# An antibody Fv against polynucleotide kinase

Target, polynucleotide kinase (possibly a single domain): MLLVEISNTPVIFLDIDGVLNSSISHHHAPDSEKLFFGGDWVYKPLLQAFQNFLKPSPIMIVGVSSWFSVRNEMENVQIMTGLGLIDRFLGTTDFTGGGLSRGNSVLRFVEKI

Starting Fv: VH: EVKLLESGPGLVAPSESLSITCTISGFPLPFFGFSWIRQPPGKGLEWLGVIWTDDSADFNSLFKSRLSITRDNSKSQVFLEMDSLQTDDTAMYYCAKLLTTGIIRYWGQGTSVTVSS VL: EIVMTQSPKFMSTSIGDRVNITCKATQNVGDKVTWYQQKPGQSPQALIFLAQIPRTGVPARFTGSGSGTDFTLTINNVKSEDLADYFCLQHNSKPETFGSGTKLEIK

The Fv's heavy chain (HC) meets a largely hydrophobic target patch around Ile6, Thr9, Met60 and Leu90, plus the acidic Asp87. Its light chain (LC) lies along a helical stretch from Glu73 to Thr81. Numbering is sequential within each chain, and residues without HC or LC belong to the target. All structures and binding effects here are computational predictions, not measurements.

Each trial is built on, and compared with, the current lead, initially the starting Fv.

## The starting contacts of both chains

Trial 1 introduces HC p.Pro28Met + LC p.Lys32Ile, and predicted affinity decreases sharply. HC Pro28 rests against Thr9 and Met60 in the lead, while LC Lys32 forms a salt bridge with Glu73. Losing proline's rigidity or lysine's charge could be responsible, but the variant yields no reliable structure to check.

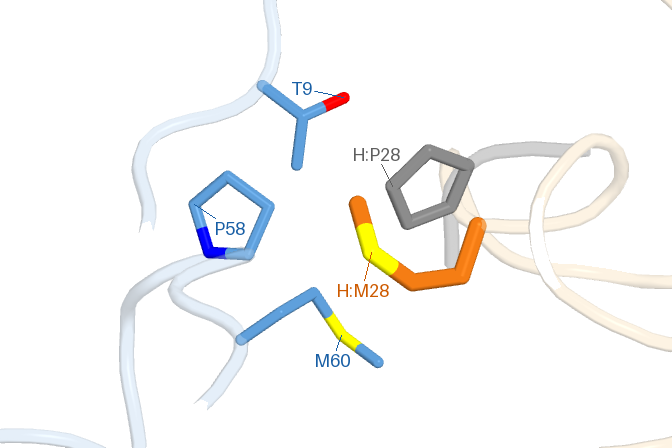
HC p.Pro28Met near Thr9 and Met60, with the old side chain gray, the new one orange and target residues blue. Throughout, dashed lines are the polar contacts of just the one model drawn; some don't hold up in repeat predictions, and the text doesn't count them.

In trial 2, HC p.Tyr106Pro + LC p.Thr56Met is predicted to bind far worse. Both mutations remove hydroxyl-bearing residues that hydrogen-bond to the target: HC Tyr106 to Asp87, and LC Thr56 to the Thr81 backbone. Their replacements cannot be placed with confidence.

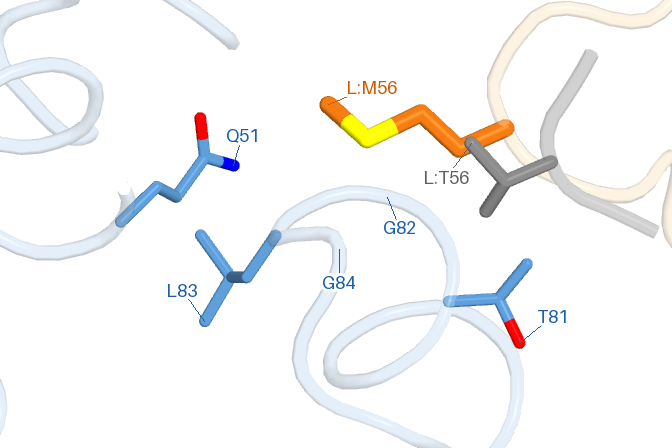
LC p.Thr56Met near Thr81 and Gly82.

## CDR-H3 and the surrounding loops

With trial 3, HC p.Thr101Ala + LC p.Arg55Asn, the modelled interface improves, giving a new lead. HC Ala101 nestles against Glu73, which threonine only grazes, while LC position 55 stays marginal to Thr81. HC Trp52 and HC Asp58 now engage Arg102, and HC Phe31 reaches Phe109. However, HC Thr100 loses its Phe89 backbone bond and Leu90 contact, and LC Gln52 leaves Met74. The benefit may come from this wider rearrangement.

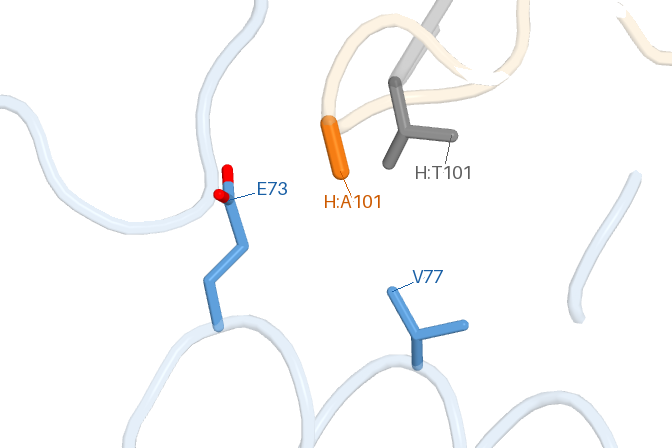
HC p.Thr101Ala beside Glu73 and Val77.

Trial 4, HC p.Thr100Ile + HC p.Ala101Gly + LC p.Asn55Gly, leaves predicted affinity about the same, so the lead stands. HC Ile100 keeps threonine's Phe89 contact but lacks its hydrogen bond to the Gly99 backbone. HC Gly101 nearly loses Glu73, and LC Gly55 remains peripheral.

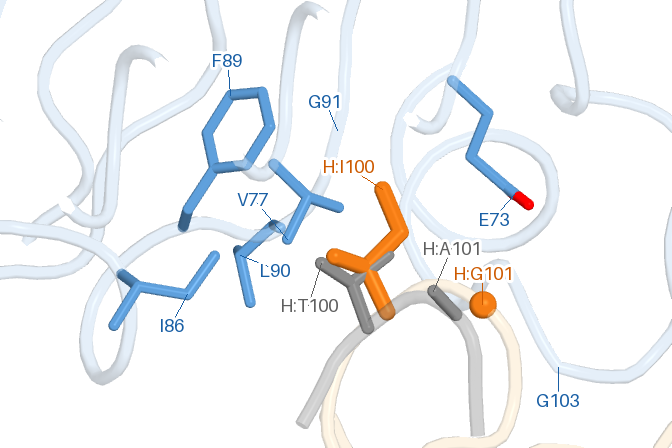
HC p.Thr100Ile + HC p.Ala101Gly near Glu73, Phe89 and Leu90.

Trial 5 combines HC p.Phe31Asn + HC p.Thr53Val + LC p.Leu50Tyr and is expected to hurt badly. In the lead, HC Phe31 contacts Ile6, Thr9, Leu90 and Phe109, HC Thr53 touches Ser105, and LC Leu50 covers Met74 and Val77. Polar asparagine seems ill suited to that greasy patch, but no dependable pose emerges and any of the mutations could contribute.

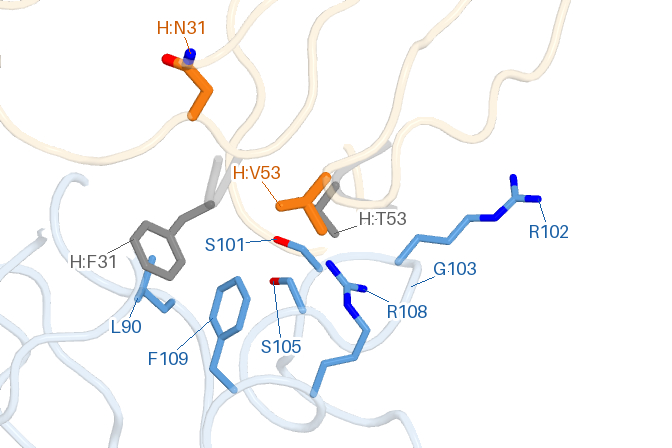
HC p.Phe31Asn + HC p.Thr53Val, laid onto the earlier design's pose, near Leu90, Ser105 and Phe109.

For trial 6, HC p.Trp52Tyr + HC p.Thr100Val, predicted affinity increases, and both mutations are carried forward. HC Tyr52 lies against Arg102 as tryptophan does. HC Val100 gives up the Gly99 bond but touches Leu90 as well as Phe89. Replacing a hydroxyl with a methyl plausibly suits these nonpolar neighbours, although the larger isoleucine brings no net gain in trial 4.

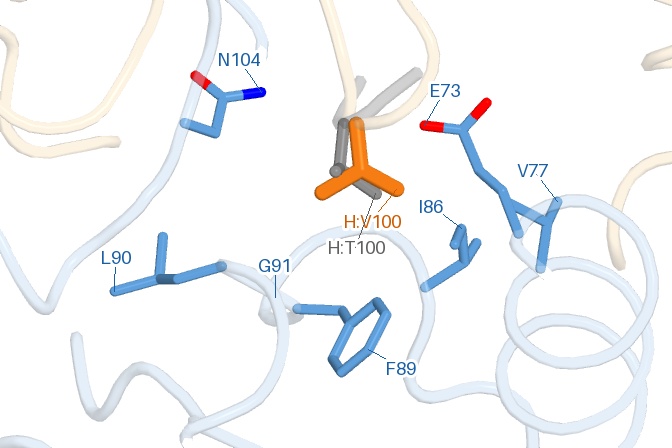
HC p.Thr100Val near Phe89 and Leu90.

## Around Arg102, Met60 and Met74

Trial 7, HC p.Asp58Glu + LC p.Asp31Ala, is predicted to bind about as well as the current lead and is not retained. The longer HC Glu58 preserves the Arg102 salt bridge and adds packing there. LC Ala31 mostly withdraws from Met74, and HC Phe31 loses a contact with Val106.

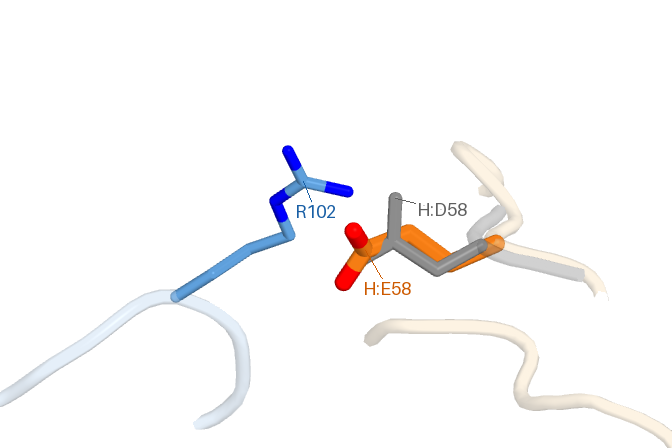
HC p.Asp58Glu beside Arg102.

Under HC p.Phe32Tyr + LC p.Leu50Trp in trial 8, the modelled interface deteriorates severely. HC Tyr32 keeps Met60 and hydrogen-bonds to the Asp87 backbone, but loses Leu90. LC Trp50 stays on Met74 while trading Val77 for Glu73. The LC Lys32 salt bridge and a bond from HC Ser56 to Arg102 both disappear, suggesting that the added bulk disturbs the fit.

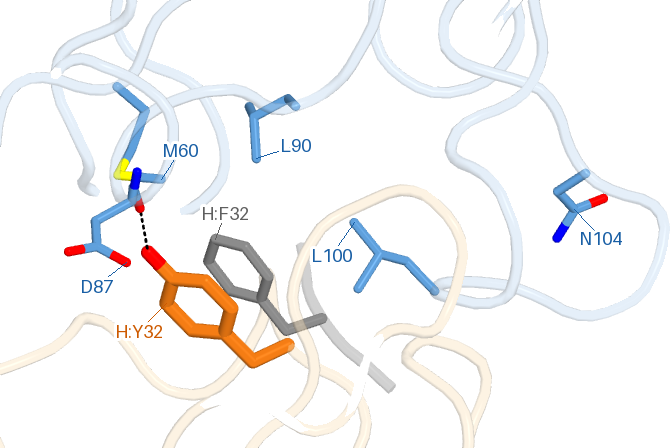
HC p.Phe32Tyr near Met60, Asp87 and Leu90.

Trial 9, HC p.Tyr52Phe + HC p.Leu98Met + LC p.Leu50Gly, has little predicted effect, and the lead is unchanged. HC Phe52 keeps Arg102 and adds Gly103, while HC position 98 stays off the target. LC Gly50 surrenders most of leucine's packing, perhaps offset by LC Phe49 reaching Val77 and the HC Ala101 backbone bonding to Glu73.

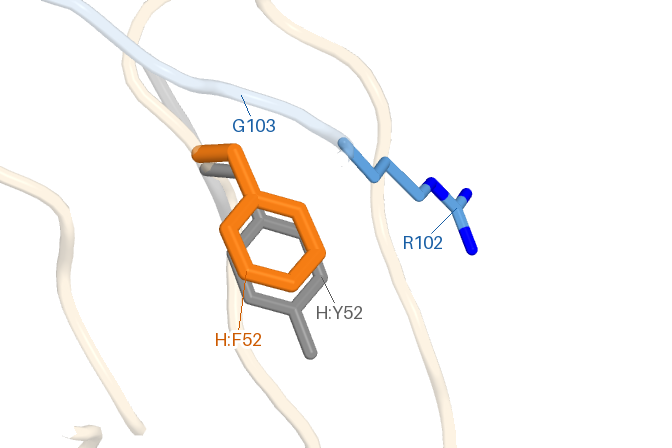
HC p.Tyr52Phe beside Arg102 and Gly103.

In trial 10, HC p.Phe27Asn + HC p.Asp58Leu + HC p.Leu98Phe causes a large decrease in predicted affinity. HC Leu58 cannot form the Arg102 salt bridge, and the Fv shifts, taking HC Tyr52 and HC Ser56 off Arg102 too. HC positions 27 and 98 have little or no target contact before or after, so any effect of theirs is probably on loop shape.

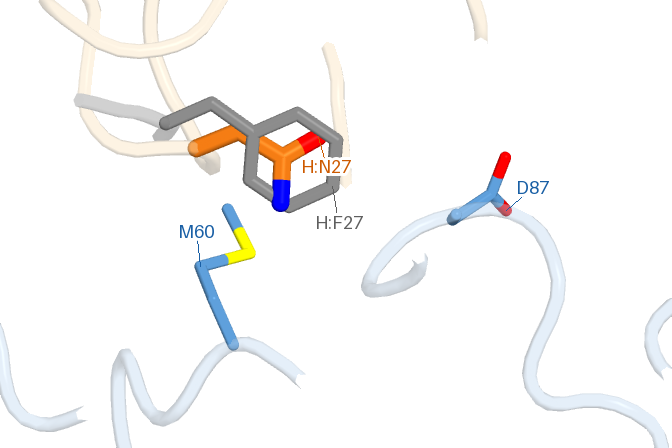
HC p.Phe27Asn near Met60 and Asp87.

Trial 11 makes HC p.Tyr52Asp + LC p.Asp31Gln + LC p.Thr56Ser, which is expected neither to help nor to hurt, and is set aside. LC Gln31 keeps Met74, while LC Ser56 loses the Thr81 bond. The pose moves, and HC positions 52, 56 and 58 all release Arg102. Those contacts therefore look dispensable, and their loss alone is unlikely to explain trial 10.

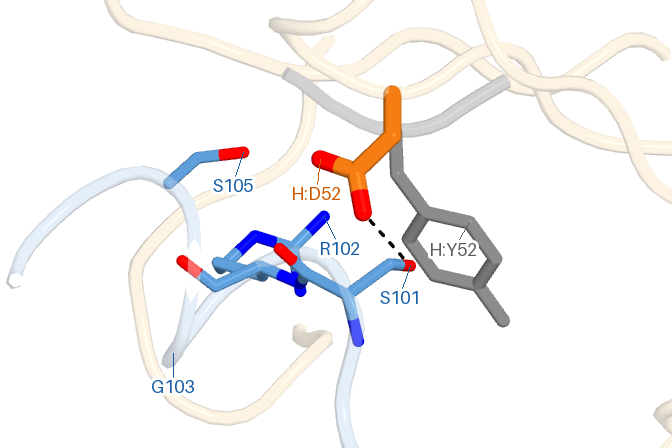
HC p.Tyr52Asp near Arg102 and Gly103.

## Around Ser7, Asp87 and Thr81

Trial 12, HC p.Pro30Arg + HC p.Phe34Ile + HC p.Asp54Thr, is predicted to bind better and becomes the current lead. Where proline only brushes Ser7, the long, donor-rich HC Arg30 hydrogen-bonds to Ser7 and the Ile113 backbone. HC position 34 stays off the target, and HC Thr54 drops aspartate's Arg108 contact. The Fv repositions, with HC Tyr52 and HC Ser56 leaving Arg102 and HC Lys97 bonding to the Asp87 backbone.

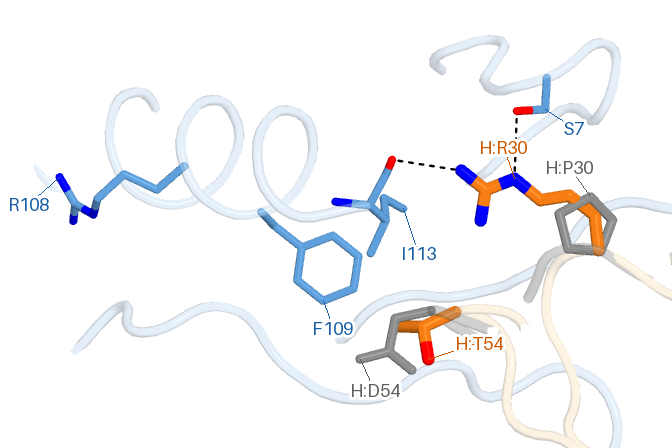
HC p.Pro30Arg + HC p.Asp54Thr near Ser7, Arg108 and Ile113.

Predicted affinity for trial 13, HC p.Arg30Gly + HC p.Tyr106Trp, decreases. HC Trp106 reproduces tyrosine's packing and hydrogen bonding with Asp87, whereas HC Gly30 loses Ser7 and Ile113. The missing arginine is the likelier cause.

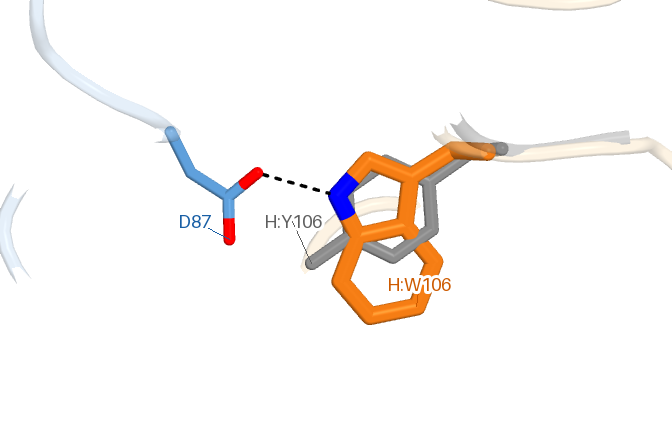
HC p.Tyr106Trp beside Asp87.

Trial 14, HC p.Arg30His + HC p.Tyr106Leu + LC p.Thr56Ser, is predicted to bind much worse. HC His30 touches Ser7 without arginine's hydrogen bonds, and LC Ser56 retains the Thr81 bond. HC Leu106 leaves Asp87, although HC Arg105 packs closer. Losing a hydrogen-bonding ring at HC position 106 may explain the steeper drop than in trial 13.

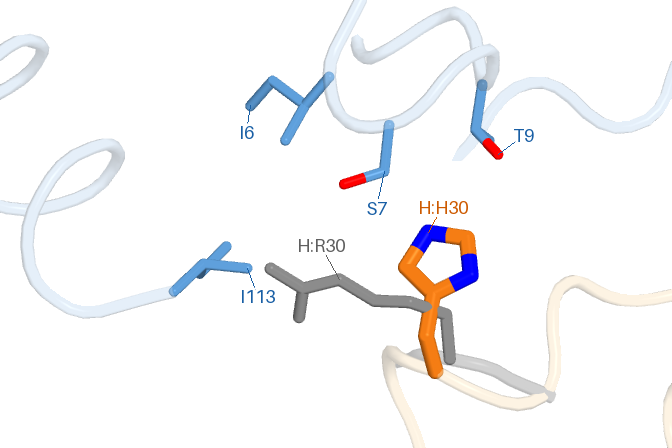
HC p.Arg30His near Ser7 and Ile113.

With HC p.Phe31Val + LC p.Phe49Tyr in trial 15, the modelled interface deteriorates. The smaller HC Val31 keeps Thr9 and Leu90 but no longer reaches Ile6 or Ile113, and HC Arg30 swaps its Ile113 bond for one to the Ser7 backbone. In the framework, LC Tyr49 loosens phenylalanine's contact with Thr81, and the LC Thr56 bond goes too. Either mutation could be costly.

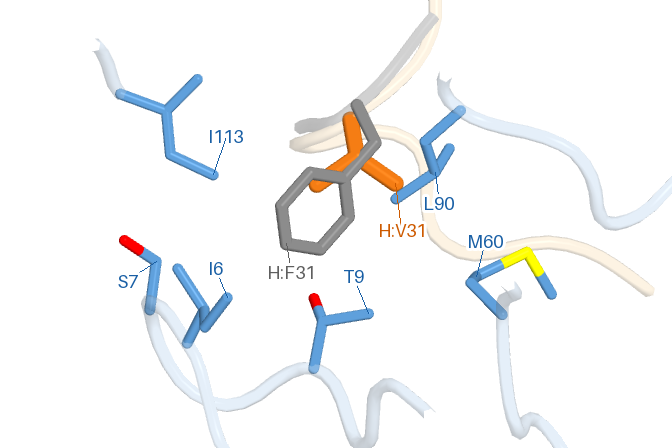
HC p.Phe31Val near Ile6, Thr9, Leu90 and Ile113.

Trial 16, HC p.Arg30Asn + HC p.Ile103Leu, is expected to hurt. HC Leu103 preserves the Val77 contact, though LC Thr56 loses its Thr81 bond. HC Asn30 only skims Ser7, suggesting that polarity is insufficient without arginine's reach.

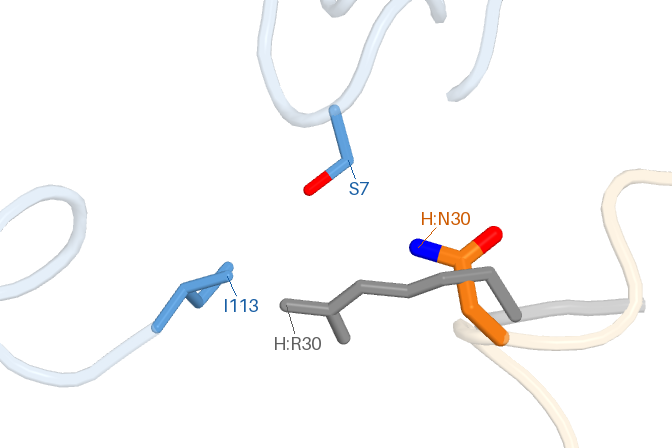
HC p.Arg30Asn near Ser7 and Ile113.

In trial 17, LC p.Lys32Arg + LC p.Phe49Gly leaves predicted affinity essentially level, and the lead stays. LC Arg32 maintains the Glu73 salt bridge. LC Gly49 abandons Thr81, and both the LC Thr56 bond and the HC Arg105 salt bridge to Asp87 vanish. The contacts do not explain why this costs so little.

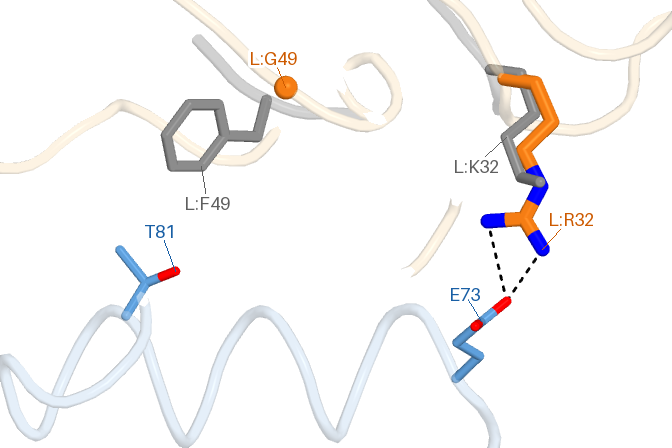
LC p.Lys32Arg + LC p.Phe49Gly near Glu73 and Thr81.

## The whole interface

The best design is that of trial 12, which has a confidently modelled interface and is predicted to bind far better than the starting Fv. It carries HC p.Pro30Arg + HC p.Phe34Ile + HC p.Trp52Tyr + HC p.Asp54Thr + HC p.Thr100Val + HC p.Thr101Ala + LC p.Arg55Asn.

Final Fv: VH: EVKLLESGPGLVAPSESLSITCTISGFPLRFFGISWIRQPPGKGLEWLGVIYTTDSADFNSLFKSRLSITRDNSKSQVFLEMDSLQTDDTAMYYCAKLLVAGIIRYWGQGTSVTVSS VL: EIVMTQSPKFMSTSIGDRVNITCKATQNVGDKVTWYQQKPGQSPQALIFLAQIPNTGVPARFTGSGSGTDFTLTINNVKSEDLADYFCLQHNSKPETFGSGTKLEIK

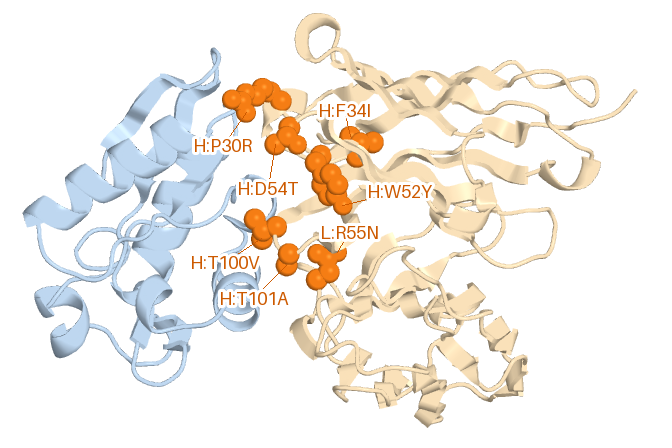
The final complex, with the target pale blue, the Fv pale orange and side chains that differ from the start as orange spheres.

Because mutations are always tested in groups, preferences at single positions are inferences. The predictions favor nonpolar cover for the patch around Ile6, Met60, Phe89 and Leu90, supplied by HC Pro28, HC Phe31, HC Phe32 and HC Val100. They also favor a long hydrogen-bond donor, HC Arg30, for Ser7 and Ile113, and an aromatic donor at HC position 106 for Asp87. Glu73 appears to suit a small HC Ala101 and a positive charge at LC position 32, while LC Leu50 and LC Ile53 cover Met74 and Val77.

Contacts with Arg102 and the LC Thr56 bond appear optional. The predictions argue against shortening HC Arg30, shrinking HC Phe31, removing the ring at HC position 106, or putting a bulky aromatic at LC position 50.